The target was a RidA family protein: MTDAIISSRAPAPVGPYPHARRAGQLLFLSGIGPRQAGSSEIPGVELDERGEVVSYDFALQCHAVFRNIKAVLAEAGTSWNRIVDVTVFLTDMKKDFATFNRIYAEYFTEHQPCRTTVEVNRLPTPIAIELKVIATIE

The starting antibody Fv, with VH and VL each numbered sequentially: VH: QVQLQESGAGLVKPSETLSLTCGVAGGRIRIDDWSWIRQPPGKGLEWIGEIFYKEDTYYNPSLKSRVTISVDTSKSQFSLKLSSVTAADTAVYYCARLDFTSDRSDAFDYWGQGTLVTVSS VL: DIQMTQSPSILSASVGDRVTITCRASQSVRHFLAWYQQKPGKAPTLVIYDATHLHSGVPSRFSGTESGTEFTLTISSLQPDDFATYYCQQYRSFPLTFGQGTKLEIK

Here is the predicted structure of the unmutated complex.
Amino acid sequence: MTDAIISSRAPAPVGPYPHARRAGQLLFLSGIGPRQAGSSEIPGVELDERGEVVSYDFALQCHAVFRNIKAVLAEAGTSWNRIVDVTVFLTDMKKDFATFNRIYAEYFTEHQPCRTTVEVNRLPTPIAIELKVIATIE
Amino acid sequence: QVQLQESGAGLVKPSETLSLTCGVAGGRIRIDDWSWIRQPPGKGLEWIGEIFYKEDTYYNPSLKSRVTISVDTSKSQFSLKLSSVTAADTAVYYCARLDFTSDRSDAFDYWGQGTLVTVSS
Amino acid sequence: DIQMTQSPSILSASVGDRVTITCRASQSVRHFLAWYQQKPGKAPTLVIYDATHLHSGVPSRFSGTESGTEFTLTISSLQPDDFATYYCQQYRSFPLTFGQGTKLEIK
């Protein structure tokens, strides 16, 4: 129980998992998307009547993901500069990678984790980006 | 060093809109959290709301129908608008920062000097 | 909303005294609590963050404690510069809320 982290300032999980889990000196975050805490709203997305994405503001979603990660880290008692590994899931690499890189650089200026970026066909909600993060704790 | 400076009209008539701007120097307007806090004369502090990156806002429920906070990254400024003011909105208004990358999650480490806004006919 | 209740409202003390100001949260805020010092006509300044950690540049005579929903700010040997109003503030949940303040006055 003390190893599972749930933050009220990050969006509720869409399944049966915590926001993060501690294992020894490592903290494993679940995949973190851009939804706003306390809401099902996804910033910067326009959906059609079938729920498919018509358009999206990638920058708005990207910043929202980082804010949600910060909230989970704070709840766990660790910090941004303790992140050691980042896996990035994009739905459209060709369109969004350059923008992602520019925004990412604003958040990782001095302490830079390992990073992997991949394109995926879909994510569980109609979002353009999700991150999987590992941090140290203690 | 981060420096915050409030500016705007010090006198507002009842029922009109209070409008303030906070100029930010040395901070990261795009990635830190920016808040407005007010203090009626002789009284305590009340959090008005905050903004993170453009449109990610949270407002005090007591004010949310009347408050808009916005940011202009090109000018390194964020703003407060409070509509339909009454004498109860007379207060010193502060802008304040939450450092995104610090170990402190939401403690306000830098404040502006504050500006008194009086609501009077 | 989480209510923050400070006591006492006014505290009279002399230079050199050990003083303690108490803040009680209406529900758990864990360690998400800050203390601010405010002098007349000035903006608040951060003293303690995360319940017990001194902000950079704050003298070591200041300390904070946490026990359940009760938090304290202690000044071990009061100095002339310490006469001010002190506010606690929780940042666990929105809306962010402050205690009503404790005015520390010279006796």

All structures and binding outcomes described here were predicted by computation, not measured.

## Mutant 1

VH p.Asp56Trp was predicted to be tolerated, with no advantage over the starting design, which remained the template for further edits. The aspartate had hydrogen-bonded to target Gln36 and formed a salt bridge with target Arg67. Tryptophan instead lay against target Gln36, Pro43, Leu60 and Ala64, while VH Phe52 lost contact with target Tyr107, and VH Tyr58 with target Arg67. The new nonpolar packing may have just offset these losses.

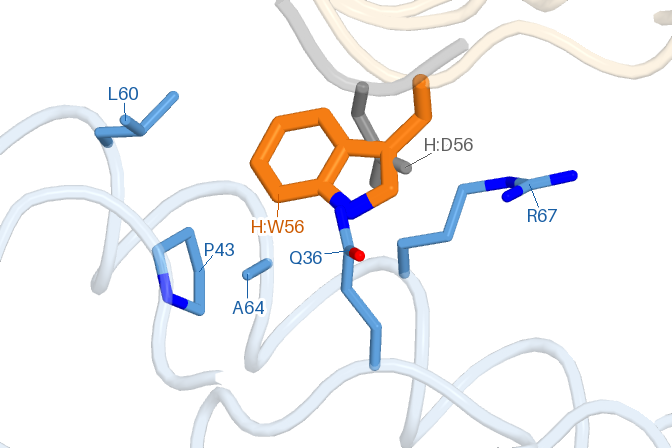
VH p.Asp56Trp, with the old side chain in gray, the new one in orange, and target Gln36, Pro43, Leu60, Ala64 and Arg67 in blue. Here and below, any dashes link polar atoms that lie close in one sampled model; the text counts only contacts that most of the models share.

## Mutant 2

VH p.Asp33Trp/p.Phe100Leu left predicted affinity about the same and was not kept. VH Phe100 had nestled among target Phe66, Arg67, Lys70, Trp80 and Tyr107; leucine reached only Lys70 and Tyr107, but preserved the backbone hydrogen bond to Lys70. VH Trp33 rested on target Arg67, which the aspartate had only grazed, while VH Glu50 and Tyr58 lost their contacts with that arginine. One edit may have compensated for the other, but neither was tried alone.

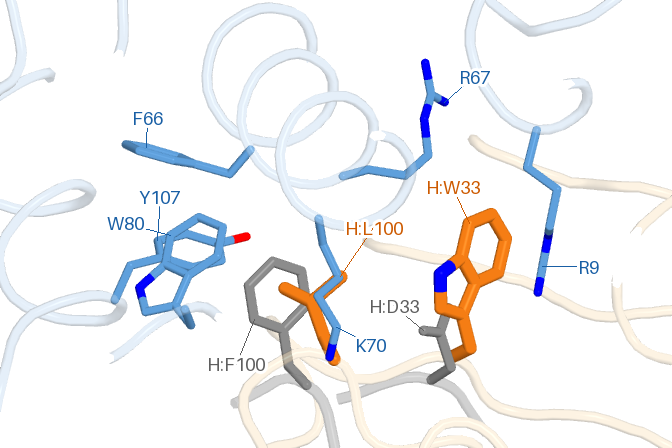
VH p.Asp33Trp/p.Phe100Leu with target Arg9, Phe66, Arg67, Lys70, Trp80 and Tyr107.

## Mutant 3

VH p.Ser102Glu was level with the template by the score and did not replace it. Neither serine nor glutamate made a lasting contact with the target, which probably explains why the added charge mattered so little. Elsewhere, the hydrogen bond from VH Asp56 to target Gln36 disappeared without evident cost.

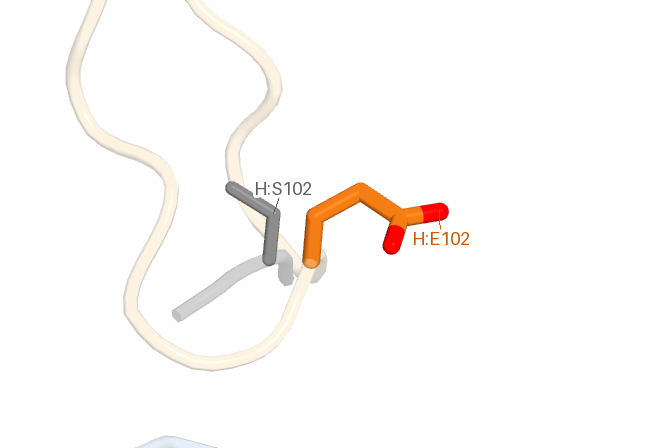
VH p.Ser102Glu, with no target residue near enough to be drawn.

## Mutant 4

VH p.Phe100Val/VL p.Arg92Gln was predicted to be damaging and was discarded. Of the broad site occupied by the phenylalanine ring, valine touched only target Lys70, and the backbone hydrogen bond was gone. VL Gln92 merely brushed target Ser8 and Arg9, whereas the arginine had formed a salt bridge with target Glu75. VH Asp33 also took over from VH Asp56 in packing against target Arg67. The smaller buried surface, the missing charge pair or both could account for the decline.

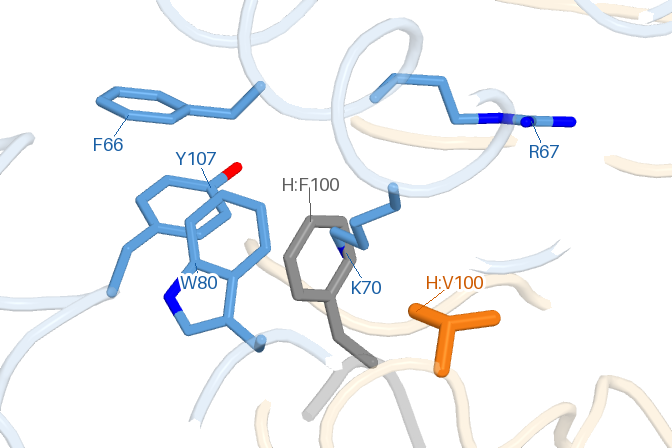
VH p.Phe100Val with target Phe66, Arg67, Lys70, Trp80 and Tyr107.

## Mutant 5

VH p.Thr101Ser/p.Ser102Gly was predicted to be tolerated, and the template stayed as it was. The threonine had leaned on target Trp80, whereas the two smaller replacements only skimmed that residue and its surroundings. Hydrogen bonds from VH Asp56 to target Gln36 and from VH Asp103 to target Ser79 were also lost. This stretch of CDR-H3 seemed to contribute little through its side chains.

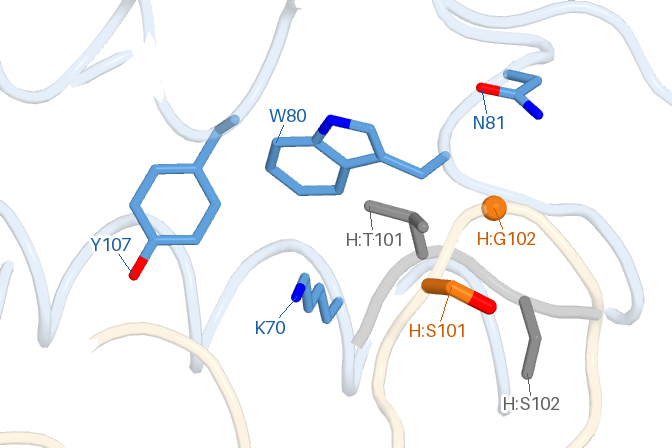
VH p.Thr101Ser/p.Ser102Gly with target Lys70, Trp80, Asn81 and Tyr107.

## Mutant 6

With VH p.Asp56Leu, predicted affinity increased greatly, and this mutant became the template. In place of the aspartate's polar links to target Gln36 and Arg67, leucine settled against target Pro43, Leu60 and Ala64, while its backbone hydrogen-bonded to Arg67. VH Glu55 gained contact with target Leu60, and VL Ser93 a hydrogen bond to target Ser8.

Covering a nonpolar patch can be worth more than an exposed salt bridge, whose partners are also well solvated when apart. Tryptophan had reached the same patch without benefit, so leucine's advantage probably lay in fitting there without disturbing its neighbours.

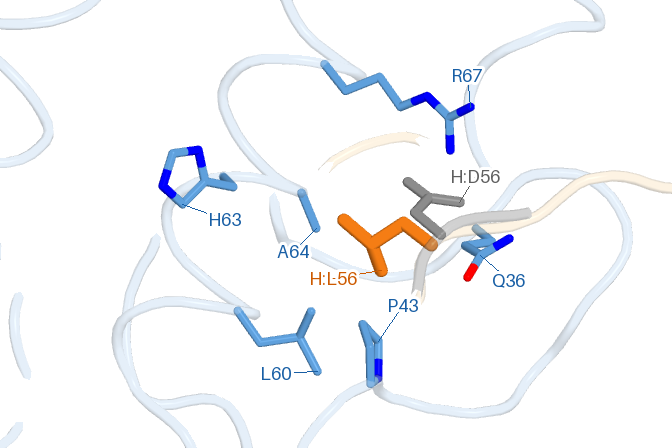
VH p.Asp56Leu with target Gln36, Pro43, Leu60, His63, Ala64 and Arg67.

## Mutant 7

VH p.Glu55Leu was predicted to destabilize the complex and was dropped. Both side chains lay against target Leu60, so leucine found no new partner. Meanwhile, VH Lys54 lost its salt bridge with target Asp57, VH Leu56 its backbone hydrogen bond to target Arg67, and VH Tyr58 its hydrogen bond to the backbone of target Ala37. These losses along CDR-H2 apparently outweighed a new hydrogen bond from VH Arg104 to the backbone of target Gly77.

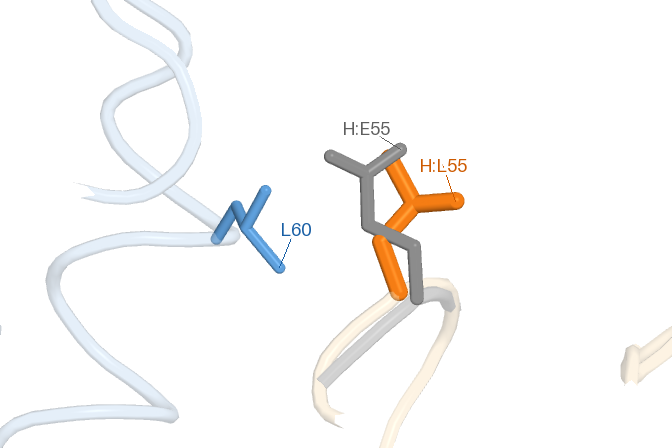
VH p.Glu55Leu beside target Leu60.

## Mutant 8

VH p.Asp33Glu was neither superior nor inferior by the score, so the template stood. There, the aspartate formed a salt bridge with target Arg67; the longer glutamate made only glancing contact with target Arg67 and Lys70. VH Glu50 also lost its salt bridge with target Arg9. Neither charge pair appeared essential.

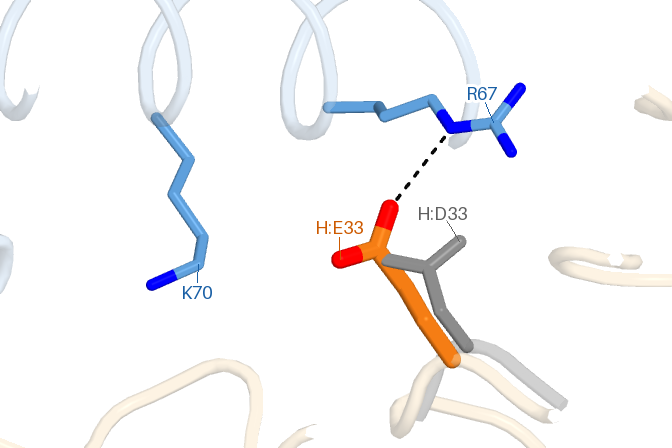
VH p.Asp33Glu with target Arg67 and Lys70.

## Mutant 9

VL p.Arg30Asn was predicted to be tolerated but was not carried forward. The arginine had held target Glu75 through a salt bridge and a hydrogen bond to its backbone, whereas asparagine scarcely reached it. In the other chain, VH Arg30 came near the similarly charged target Arg102. The lost bonds may have been dispensable because VL Arg92 also paired with target Glu75.

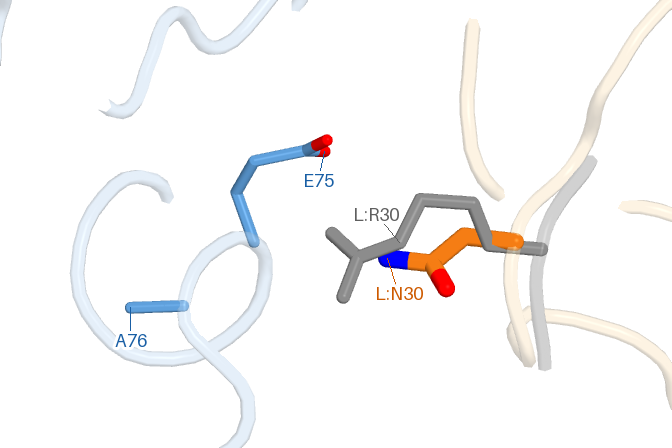
VL p.Arg30Asn with target Glu75 and Ala76.

## Mutant 10

With VH p.Leu56Ser/VL p.Phe32Arg, predicted affinity decreased, and the template was retained. Serine made no persistent contact, giving up leucine's packing against target Pro43, Leu60 and Ala64 and its backbone bond to target Arg67. VL Phe32 had covered target Ala74 and Glu75; arginine kept only Ala74 and brought a positive charge close to target Arg9. VH Lys54 traded its salt bridge with target Asp57 for contact with target Leu60, and VL Arg92 lost a backbone hydrogen bond to target Ser8. Lost packing and charge repulsion were both plausible causes and could not be separated.

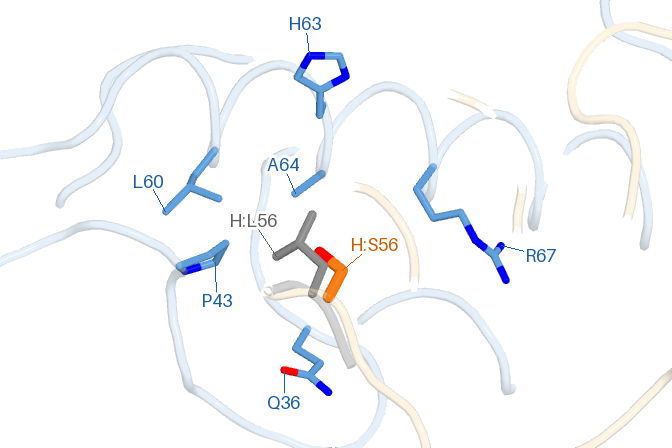
VH p.Leu56Ser with target Gln36, Pro43, Leu60, His63, Ala64 and Arg67.

## Mutant 11

VL p.Arg30Lys made no appreciable difference to predicted affinity and was set aside. Lysine preserved the salt bridge with target Glu75 and lay along that residue, though it lacked arginine's hydrogen bond to the backbone. Together with the asparagine mutant, this suggested an undemanding position.

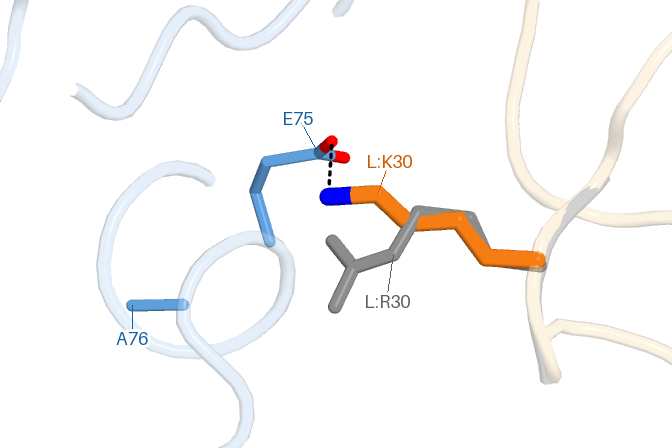
VL p.Arg30Lys with target Glu75 and Ala76.

## Mutant 12

VL p.Ser93Trp was comparable to the template by the score and was not adopted. Serine's hydrogen bond to target Ser8 gave way to packing against the same residue. The large ring found no other partner, so it probably had little nonpolar surface to bury on this target loop.

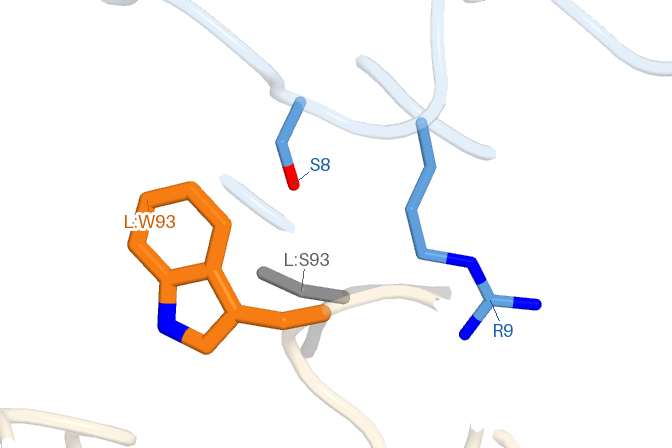
VL p.Ser93Trp with target Ser8 and Arg9.

## Mutant 13

VH p.Asp33Ile/p.Asp106Phe was predicted to be advantageous, and both edits joined VH Leu56 in the template. VH Asp106 had formed salt bridges with target Arg9 and Lys70. Phenylalanine packed against both and extended to target Ala71 and Ala74, while the backbone of VH Ser105 gained a hydrogen bond to target Lys70. VH Ile33 gave up the aspartate's salt bridge with target Arg67 and hardly touched it.

Arginine and lysine have hydrocarbon stems that, together with nearby alanines, can seat an aromatic ring. The contacts pointed to that as a possible source of the gain, but neither edit was isolated, so the credit belonged to the pair.

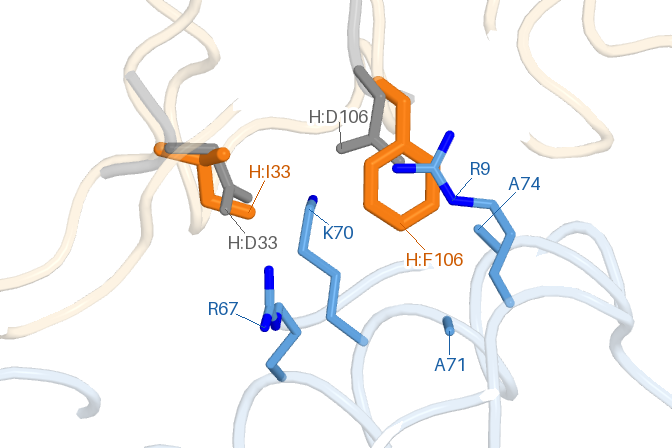
VH p.Asp33Ile/p.Asp106Phe with target Arg9, Arg67, Lys70, Ala71 and Ala74.

## Mutant 14

VH p.Phe52Leu was predicted to stabilize the complex and was taken into the template. Leucine kept phenylalanine's contacts with target His63 and Arg67 but not with target Tyr107. VH Arg30 gained packing against target Glu106, while salt bridges from VH Glu50 to target Arg67 and from VH Lys54 to target Asp57 disappeared. The contacts, mostly losses, did not explain the improvement; the smaller side chain may simply have sat more easily against the target helix.

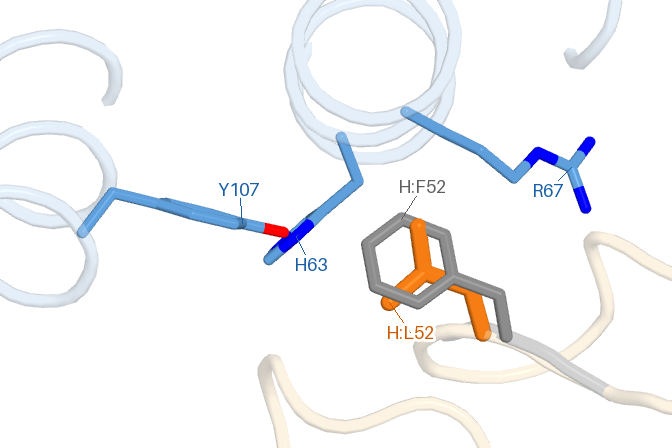
VH p.Phe52Leu with target His63, Arg67 and Tyr107.

## Mutant 15

VH p.Leu52Ile was inferior by the score, so leucine stayed. Isoleucine lost the packing against target His63 and Arg67 and made only marginal contact with target Tyr107. The two isomers are alike in size and hydrophobicity, which implicated shape: isoleucine branches at the beta carbon, whereas leucine and phenylalanine, which both reached His63 and Arg67, branch one carbon farther out.

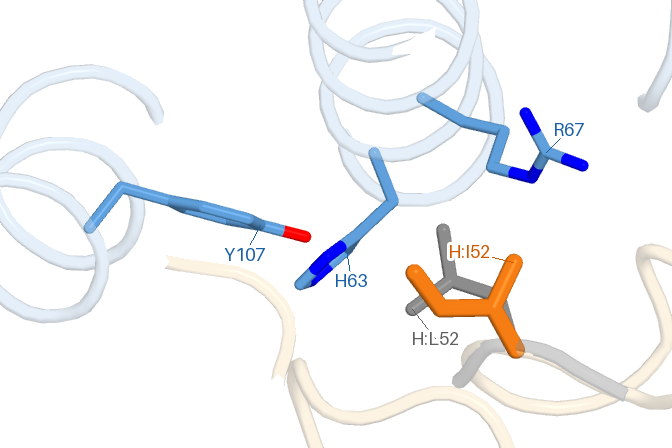
VH p.Leu52Ile with target His63, Arg67 and Tyr107.

## Mutant 16

VL p.Ser93Leu was predicted to be tolerated, leaving the template unchanged. Leucine could not reproduce serine's hydrogen bond to target Ser8 and only grazed that residue. As with tryptophan here, losing the bond seemed to cost little, and extra hydrophobicity earned nothing.

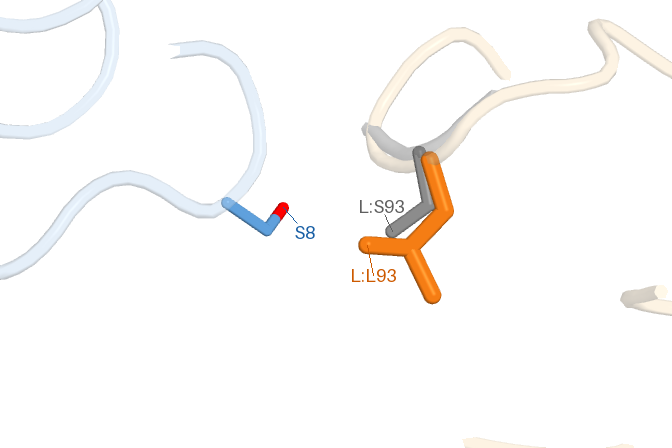
VL p.Ser93Leu beside target Ser8.

## Mutant 17

After VL p.Tyr91Leu, predicted affinity held steady, and the edit was not kept. Both residues hydrogen-bonded to target Arg9 through their backbone, which probably explains why the side chain could be exchanged. VL His31 gained a hydrogen bond to the backbone of target Ala74, while VH Phe106 lost touch with target Ala71.

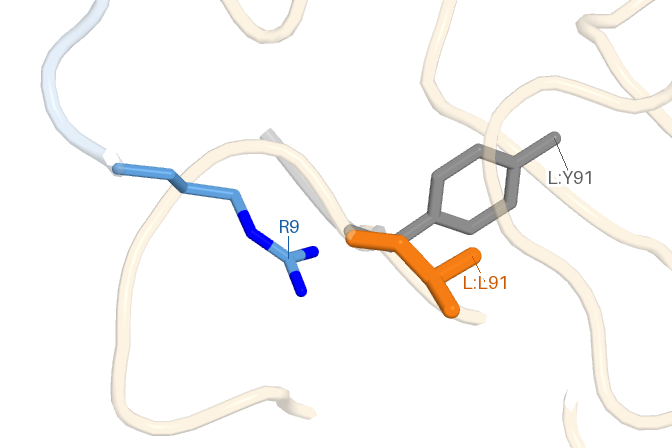
VL p.Tyr91Leu beside target Arg9.

## The final template

The best design was mutant 14, which carried VH p.Asp33Ile/p.Phe52Leu/p.Asp56Leu/p.Asp106Phe and an unchanged VL. It was far superior to the starting design by the score, and its interface was modelled with confidence.

Its sequence was: VH: QVQLQESGAGLVKPSETLSLTCGVAGGRIRIDIWSWIRQPPGKGLEWIGEILYKELTYYNPSLKSRVTISVDTSKSQFSLKLSSVTAADTAVYYCARLDFTSDRSFAFDYWGQGTLVTVSS VL: DIQMTQSPSILSASVGDRVTITCRASQSVRHFLAWYQQKPGKAPTLVIYDATHLHSGVPSRFSGTESGTEFTLTISSLQPDDFATYYCQQYRSFPLTFGQGTKLEIK

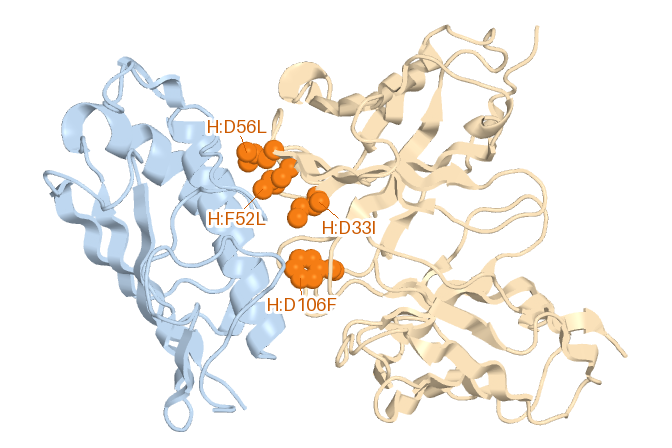
The whole final complex, with the target in pale blue, the binder in pale orange and the side chains that differ from the start as orange spheres.

## What the target favored

The predictions favored well-fitted nonpolar side chains along the target helix that runs from Ala59 to Glu75, even beside its charged residues. The clearest preference was for leucine at VH 56, over target Pro43, Leu60 and Ala64, where tryptophan did no better than aspartate. At VH 52, against target His63 and Arg67, leucine was preferred to both phenylalanine and isoleucine. Phenylalanine at VH 106, on target Arg9, Lys70, Ala71 and Ala74, was favored together with isoleucine at VH 33. VH Phe100 spanned the site around target Phe66, Trp80 and Tyr107 and seemed best kept large and hydrophobic, although it was only varied alongside other edits.

Around this core, the final template retained salt bridges from VH Arg30 to target Glu106, VH Glu50 to target Arg9, and VL Arg30 and Arg92 to target Glu75. VH 101 and 102 and VL 30, 91 and 93 accepted the replacements tried without predicted gain or loss.

The predictions argued against beta-branched isoleucine at VH 52 and against leucine at VH 55, where added hydrophobicity came with the loss of neighbouring polar bonds. Less certainly, because the edits came in pairs, they disfavored valine at VH 100 with a neutral VL 92, and serine at VH 56 with a positive charge at VL 32 near target Arg9.